# Design review: a minibinder against glutathione transferase

## The starting interface

The target was a glutathione transferase from Neoptera, possibly a single domain of it, and the binder was a 65-residue minibinder. All structures and changes in binding described here came from computation, not experiment.

Target sequence: MDFYHLPLSAPCQSVRLVAKALGLHLNLKELDLLNGEHLKPEFLKINPQHTIPTLVDNDFVLWESRAILTYLCEKYGKNDGLYPKDPKKRALVNQRLYFDMGTLYQRFSQAFYPVMMEGKELAADN

Starting binder: SPHHYLTIADIVEYNLSMHFGYMMIRMFDPDGEDFTEEDYWELADEEFDKFIKEMAEENGDDPNF

A model of the two together, with the target as the first chain:
């Protein structure tokens, strides 16, 4: 299955790690976001939201990393260990995934993006 | 304890912790010349194997997937 990604992207890496845990092969397709490859017609035909990660599993296209994680577990898991079918256990897993999306990852990005840019400016001036 | 079993939520949270470490390294190597994106993936992949092994040992060699 094709996997459109960037190595530095935390959401993309989470999909690669879960795929590894499931014993799945991903055909990695790196997108050059700096040169706008995600905005070209070739990619917009696949994902009109022009986001990564994007998974293509035969004729099925899916984006949103956390939706990709649950899809891979449901379709390819040999048991329900990584994504339990029990409603209460599944609800707690989903609660953590939504909290990660709406809170943890957002706070991580907000904390580190400005500091990283300041570091680059200082290194460039030297 | 049955709560020692690995889920995708554990993997997601583990992965963000690894990214925190990478961003700290990147502040001192902003162009990625000394520690590349591929170096980071290789480290994350190796540390993930260690993480899985520790979970398997706690669960009697059954990693639940």
């Amino acid at each position: 299955m094709d996997f459109y990604h960037l190595p530095l992207s935390a959401p993309c890496q989470s999909v690669r790690l879960v795929a590894k845990a499931l014993g799945l092969h991903l055909n990695l397709k790196e997108l050059d976001l700096l040169n706008g490859e995600h905005l070209k017609p070739e990619f917009l035909k696949i994902n009109p939201q022009h986001t990564i990660p994007t998974l293509v599993d035969n004729d099925f296209v899916l984006w949103e990393s956390r939706a990709i994680l649950t899809y891979l577990c449901e379709k390819y898991g040999k048991n329900d260990g990584l994504y339990p079918k029990d409603p209460k256990k599944r609800a707690l897993v989903n609660q953590r995934l939504y909290f990660d999306m709406g809170t943890l990852y957002q706070r991580f990005s907000q904390a580190f993006y400005p500091v990283m840019m300041e570091g680059k400016e200082l290194a460039a001036d030297n | 304890s049955p709560h020692h079993y690995l889920t995708i939520a554990d993997i997601v949270e583990y992965n963000l912790s690894m990214h925190f470490g990478y961003m700290m390294i990147r502040m001192f190597d902003p162009d990625g010349e000394d520690f590349t994106e591929e170096d980071y993936w290789e480290l994350a992949d190796e540390e993930f194997d260690k993480f899985i092994k520790e979970m398997a040992e706690e669960n009697g060699d059954d990693p639940n997937f």

The binder's first helix lay along the target. At one end, its I8 sat among target V18, L69, T70, L82, Y83, V93 and L97, while its D10 and E13 formed salt bridges with target R96. The other end reached target F108 and F112. The second helix ran past target Q13 and L17, pairing binder D45 and D49 with target K20.

Each mutant was compared with the parent sequence, meaning the best design at that point.

## Contacts along both helices

The mutation F48->M replaced a second-helix ring that lay against target L17, K20 and A21. Predicted binding became neither stronger nor weaker. Methionine touched only target L17, suggesting that a long, flexible hydrophobic chain could stand in for the ring.

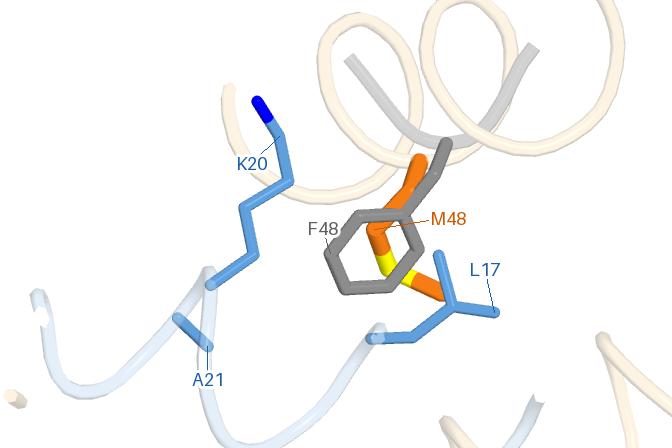
Binder F48->M beside target L17, K20 and A21, with the old side chain gray, the new one orange and target residues blue. In every panel, a dashed line is a polar contact in that particular model; some don't hold up in repeat predictions, and the text doesn't count them.

H19->F and F20->V came together on the first helix. H19 had hydrogen-bonded to the backbone of target L8 and A10, and F20 had rested on target F112. Given both, the binder was predicted to bind no differently. F19 met target L8, A10, Y105 and F108, and V20 touched F108, so added packing may have offset the lost hydrogen bonds.

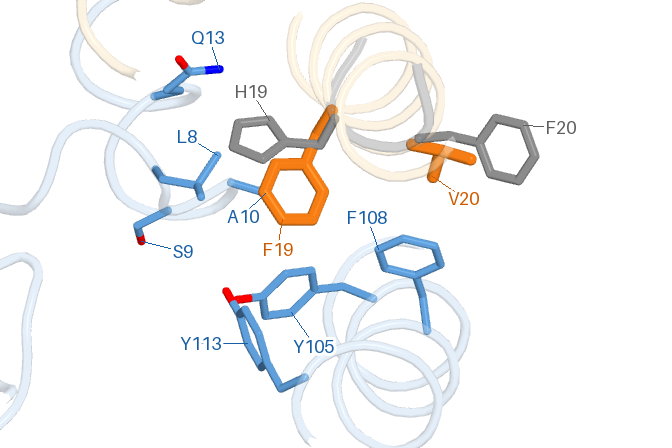
Binder H19->F and F20->V with target L8, A10, Q13, Y105 and F108.

I11->E put an acid where the first helix contacted target L17 and V18. Predicted affinity was far lower than that of the parent sequence. The mutant could not be placed reliably on the target, but burying a charge against these nonpolar side chains was a plausible cause.

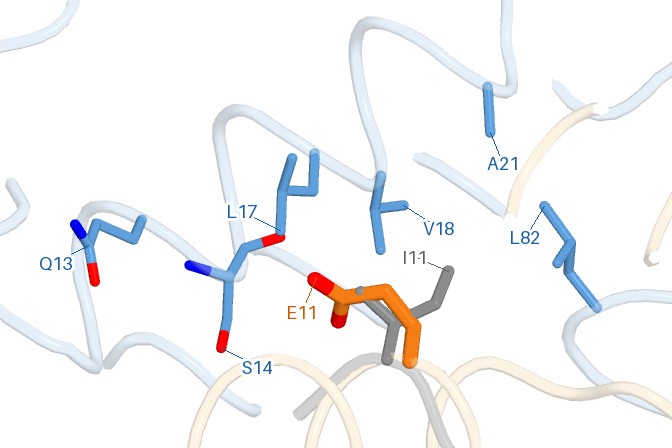
Binder I11->E near target S14, L17, V18, A21 and L82.

H19->N revisited the histidine that bonded to the target backbone, while D31->G removed a loop side chain that grazed target K120. Swapped into the parent sequence, the pair did not alter predicted binding. N19 hydrogen-bonded to target Q13 and still touched A10 and F108, perhaps trading one polar interaction for another. G31 made no lasting contact.

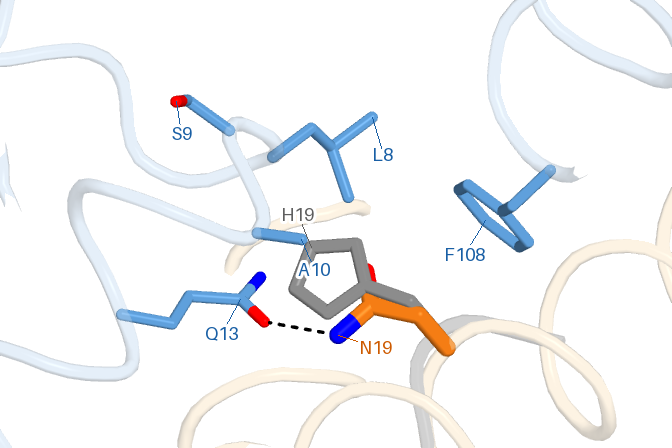
Binder H19->N with target L8, A10, Q13 and F108.

## Along the target from R96 to F112

D10->E lengthened a first-helix acid that paired with target R96. The mutant was predicted to be on par with the parent sequence. The salt bridge persisted, presumably because the flexible arginine could accommodate either length.

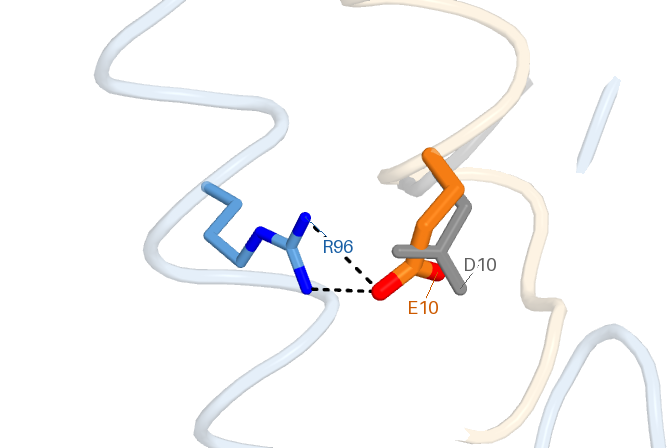
Binder D10->E beside target R96.

F20->D exchanged the ring resting on target F112 for a small acid. The mutation was expected to make binding neither stronger nor weaker. D20 touched target F108, and binder L16 lost contact with target L104 and F108. The contacts did not explain why a charge was tolerated here.

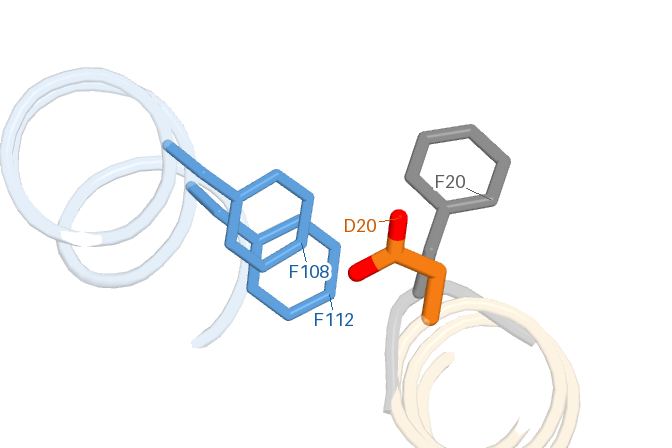
Binder F20->D with target F108 and F112.

E13->Y removed the other acid paired with target R96. The predicted effect was no change in binding strength. Tyrosine hydrogen-bonded to the backbone of target R96 and lay against R96 and L104, which may have compensated for the salt bridge.

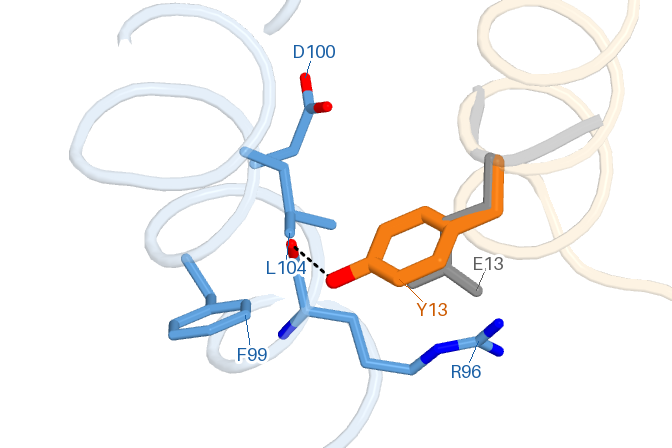
Binder E13->Y among target R96, F99, D100 and L104.

## The edges of the interface

D31->T changed the loop residue that skimmed target K120. With threonine there, the binder was expected to bind much as before. T31 only brushed target A123, consistent with a position that contributed little.

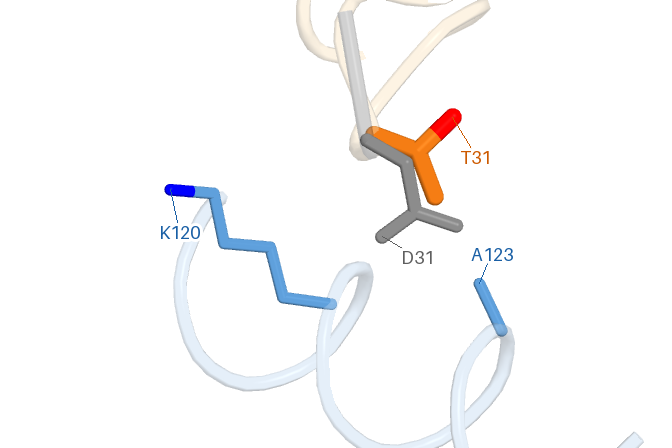
Binder D31->T near target K120 and A123.

E37->G removed a second-helix acid that touched target L8 and sat near the like-charged target E30. Alongside it, F65->M replaced the terminal ring lying on target A21 and L82. Computed affinity was similar to that of the parent sequence. G37 made only glancing contact with target P7 and L8, as did M65 with target A21 and K78. Relief of repulsion may have balanced the lost packing.

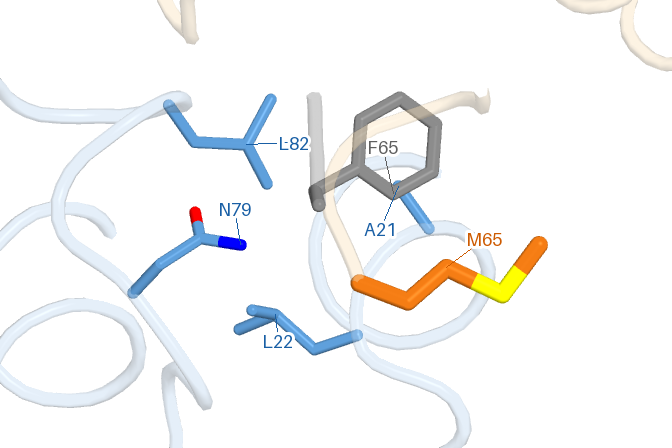
Binder F65->M with target A21, L22, N79 and L82.

## Around target Q13 and L17

Y14->F and A44->L changed one residue on each helix. Y14 had made no steady contact, and A44 had scarcely reached target Q13. Swapped into the parent sequence, the pair greatly boosted predicted binding. F14 settled against target L17, and L44 against Q13 and L17, although binder N15 lost its hydrogen bond to target Q13.

Dropping a hydroxyl and enlarging a small side chain probably gave this target helix a more complete nonpolar cover. Neither mutation was tried alone, so the credit belonged to the pair, and both were carried into the new parent sequence.

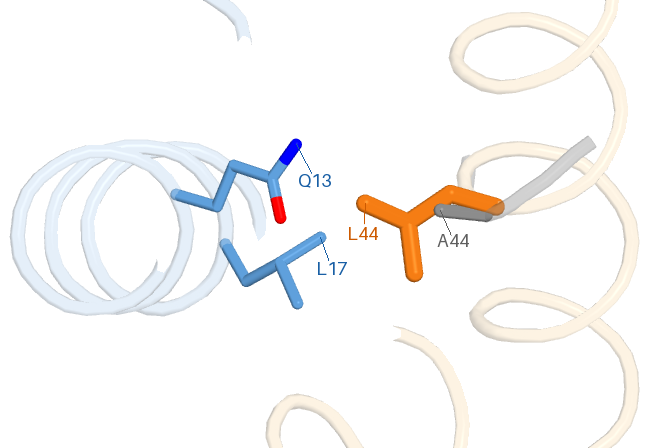
Binder A44->L beside target Q13 and L17.

## The first helix and its adjoining loop

E13->T removed an acid that paired with target R96 but also lay against the like-charged D100, and P30->D replaced a loop proline touching target K120. This mutant was predicted to bind about as tightly as the parent sequence. T13 hydrogen-bonded to target R96 and D100, while D30 found no stable partner. Gains and losses may have cancelled.

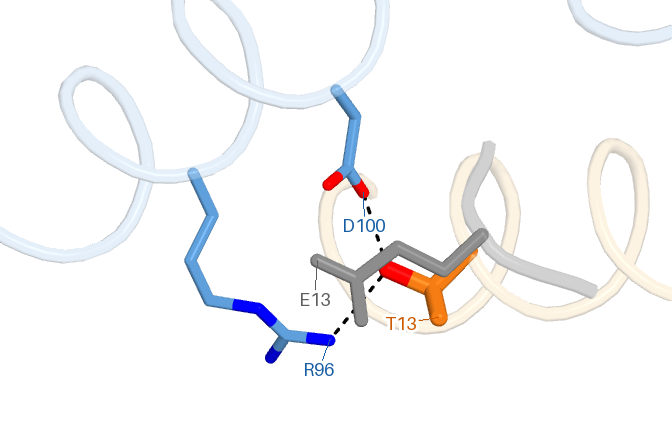
Binder E13->T with target R96 and D100.

Y22->F and M23->Y altered neighbours, the former resting on target L8 and the latter on target F108 and F112. Binding was expected to stay about the same. Both kept their partners, and Y23 also reached target M116. The original side chains apparently covered these surfaces well enough.

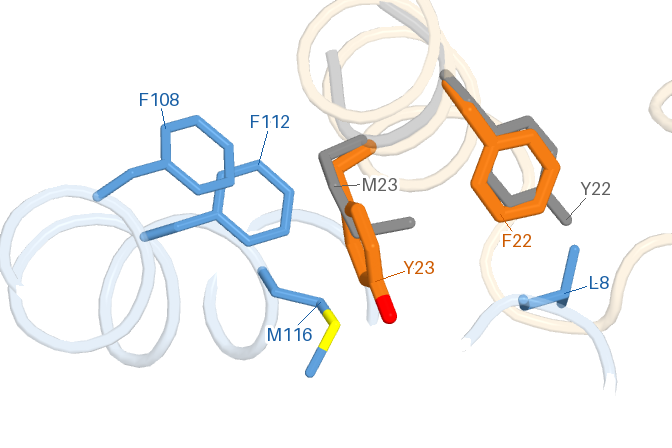
Binder Y22->F and M23->Y with target L8, F108, F112 and M116.

I8->L reshaped the side chain in the pocket lined by target V18, L69, L82, Y83, V93 and L97. The modelled effect was binding of about the same strength. Leucine lost target V93, gained T70 and C73, and kept the backbone hydrogen bond with target L82. The pocket seemed to accept either isomer.

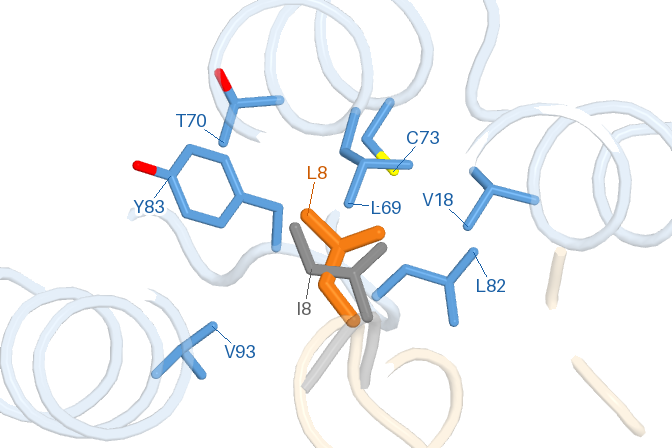
Binder I8->L among target V18, L69, T70, C73, L82, Y83 and V93.

## Bulky side chains on both helices

F48->V shrank the residue lying against target L17, K20 and A21. Given valine, the binder was predicted to bind worse. V48 retained only target L17, and binder F14 lost its contact with that leucine. Methionine had also touched only target L17 without penalty, though in the earlier parent sequence. Valine's short, branched shape may therefore have mattered, giving poorer support to the helix or to neighbouring packing.

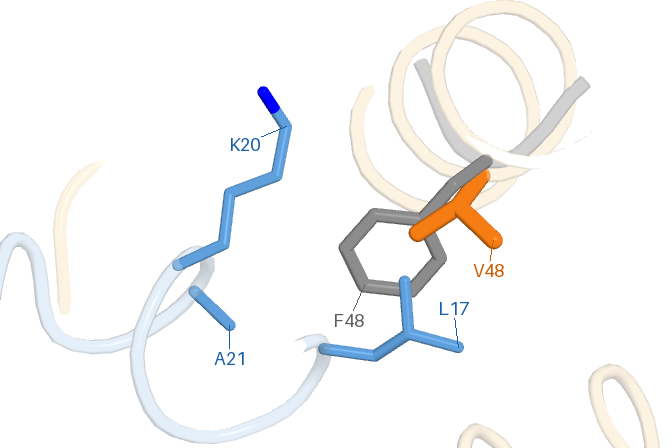
Binder F48->V beside target L17, K20 and A21.

M24->Y placed a ring at a first-helix position that hardly reached target F112. Predicted affinity was similar to that of the parent sequence. Tyrosine made no consistent contact, suggesting that this position lay outside the working interface.

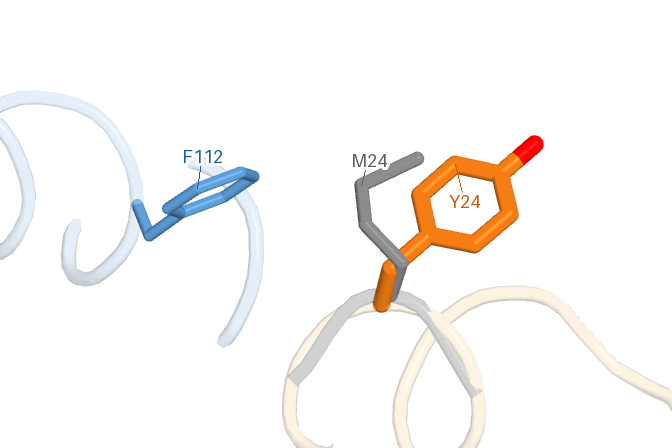
Binder M24->Y near target F112.

W41->L reduced a large second-helix residue that leaned on target Q13 and R16. Introduced into the parent sequence, it boosted predicted binding and was carried forward. Leucine lay against the target loop at P7 and L8 instead, and binder N15 gained a hydrogen bond to target S14. Removing the bulky indole may have let the helices seat more comfortably.

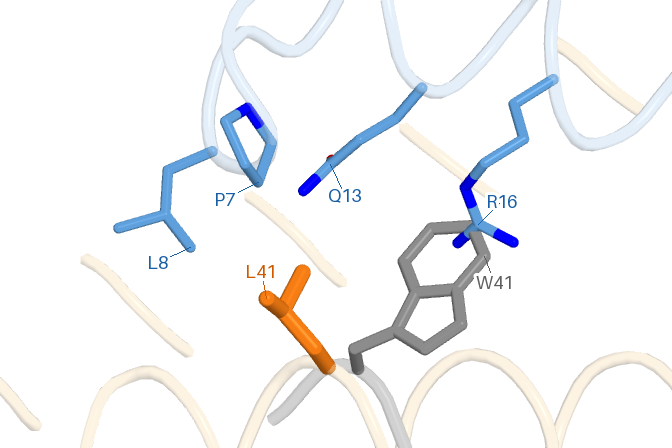
Binder W41->L with target P7, L8, Q13 and R16.

F20->M and L41->V came together, at a point when F20 contacted target L104, Y105 and F108, and L41 contacted target P7 and L8. The mutant was predicted to be on par with the parent sequence, which was retained. M20 kept target L104 and F108, while V41 only grazed target P7, Q13 and R16. This suggested that shedding tryptophan's bulk had mattered more than leucine's particular contacts.

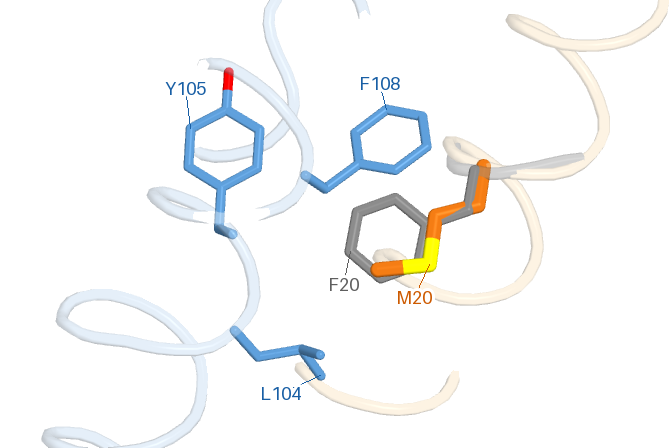
Binder F20->M with target L104, Y105 and F108.

## The whole interface

The best design carried Y14->F, W41->L and A44->L. It was predicted to bind far better than the starting design, and its interface was modelled with confidence.

Final binder: SPHHYLTIADIVEFNLSMHFGYMMIRMFDPDGEDFTEEDYLELLDEEFDKFIKEMAEENGDDPNF

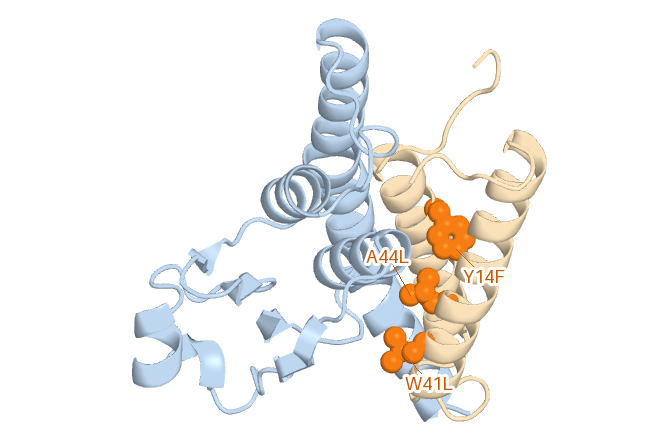
The final complex, with the target pale blue, the binder pale orange and the side chains changed by Y14->F, W41->L and A44->L as orange spheres.

## What the target wanted from a binder

The predictions favored nonpolar coverage of the target helix bearing Q13, L17 and V18. On the binder, that meant isoleucine at 11, F14 together with L44, and a sizeable hydrophobic residue such as phenylalanine at 48. At 41, they preferred a modest aliphatic side chain to tryptophan.

Isoleucine or leucine at binder position 8 filled the pocket around target L82 and Y83. An acid of either length at 10 paired with target R96, and binder D45 and D49 paired with target K20, although the need for those charges was untested. Binder positions 13, 19, 20, 22 to 24, 30, 31, 37 and 65 tolerated the replacements tried, many of them only in pairs.

The predictions argued against valine at binder position 48 and, most strongly, against an acid at 11, facing target L17 and V18.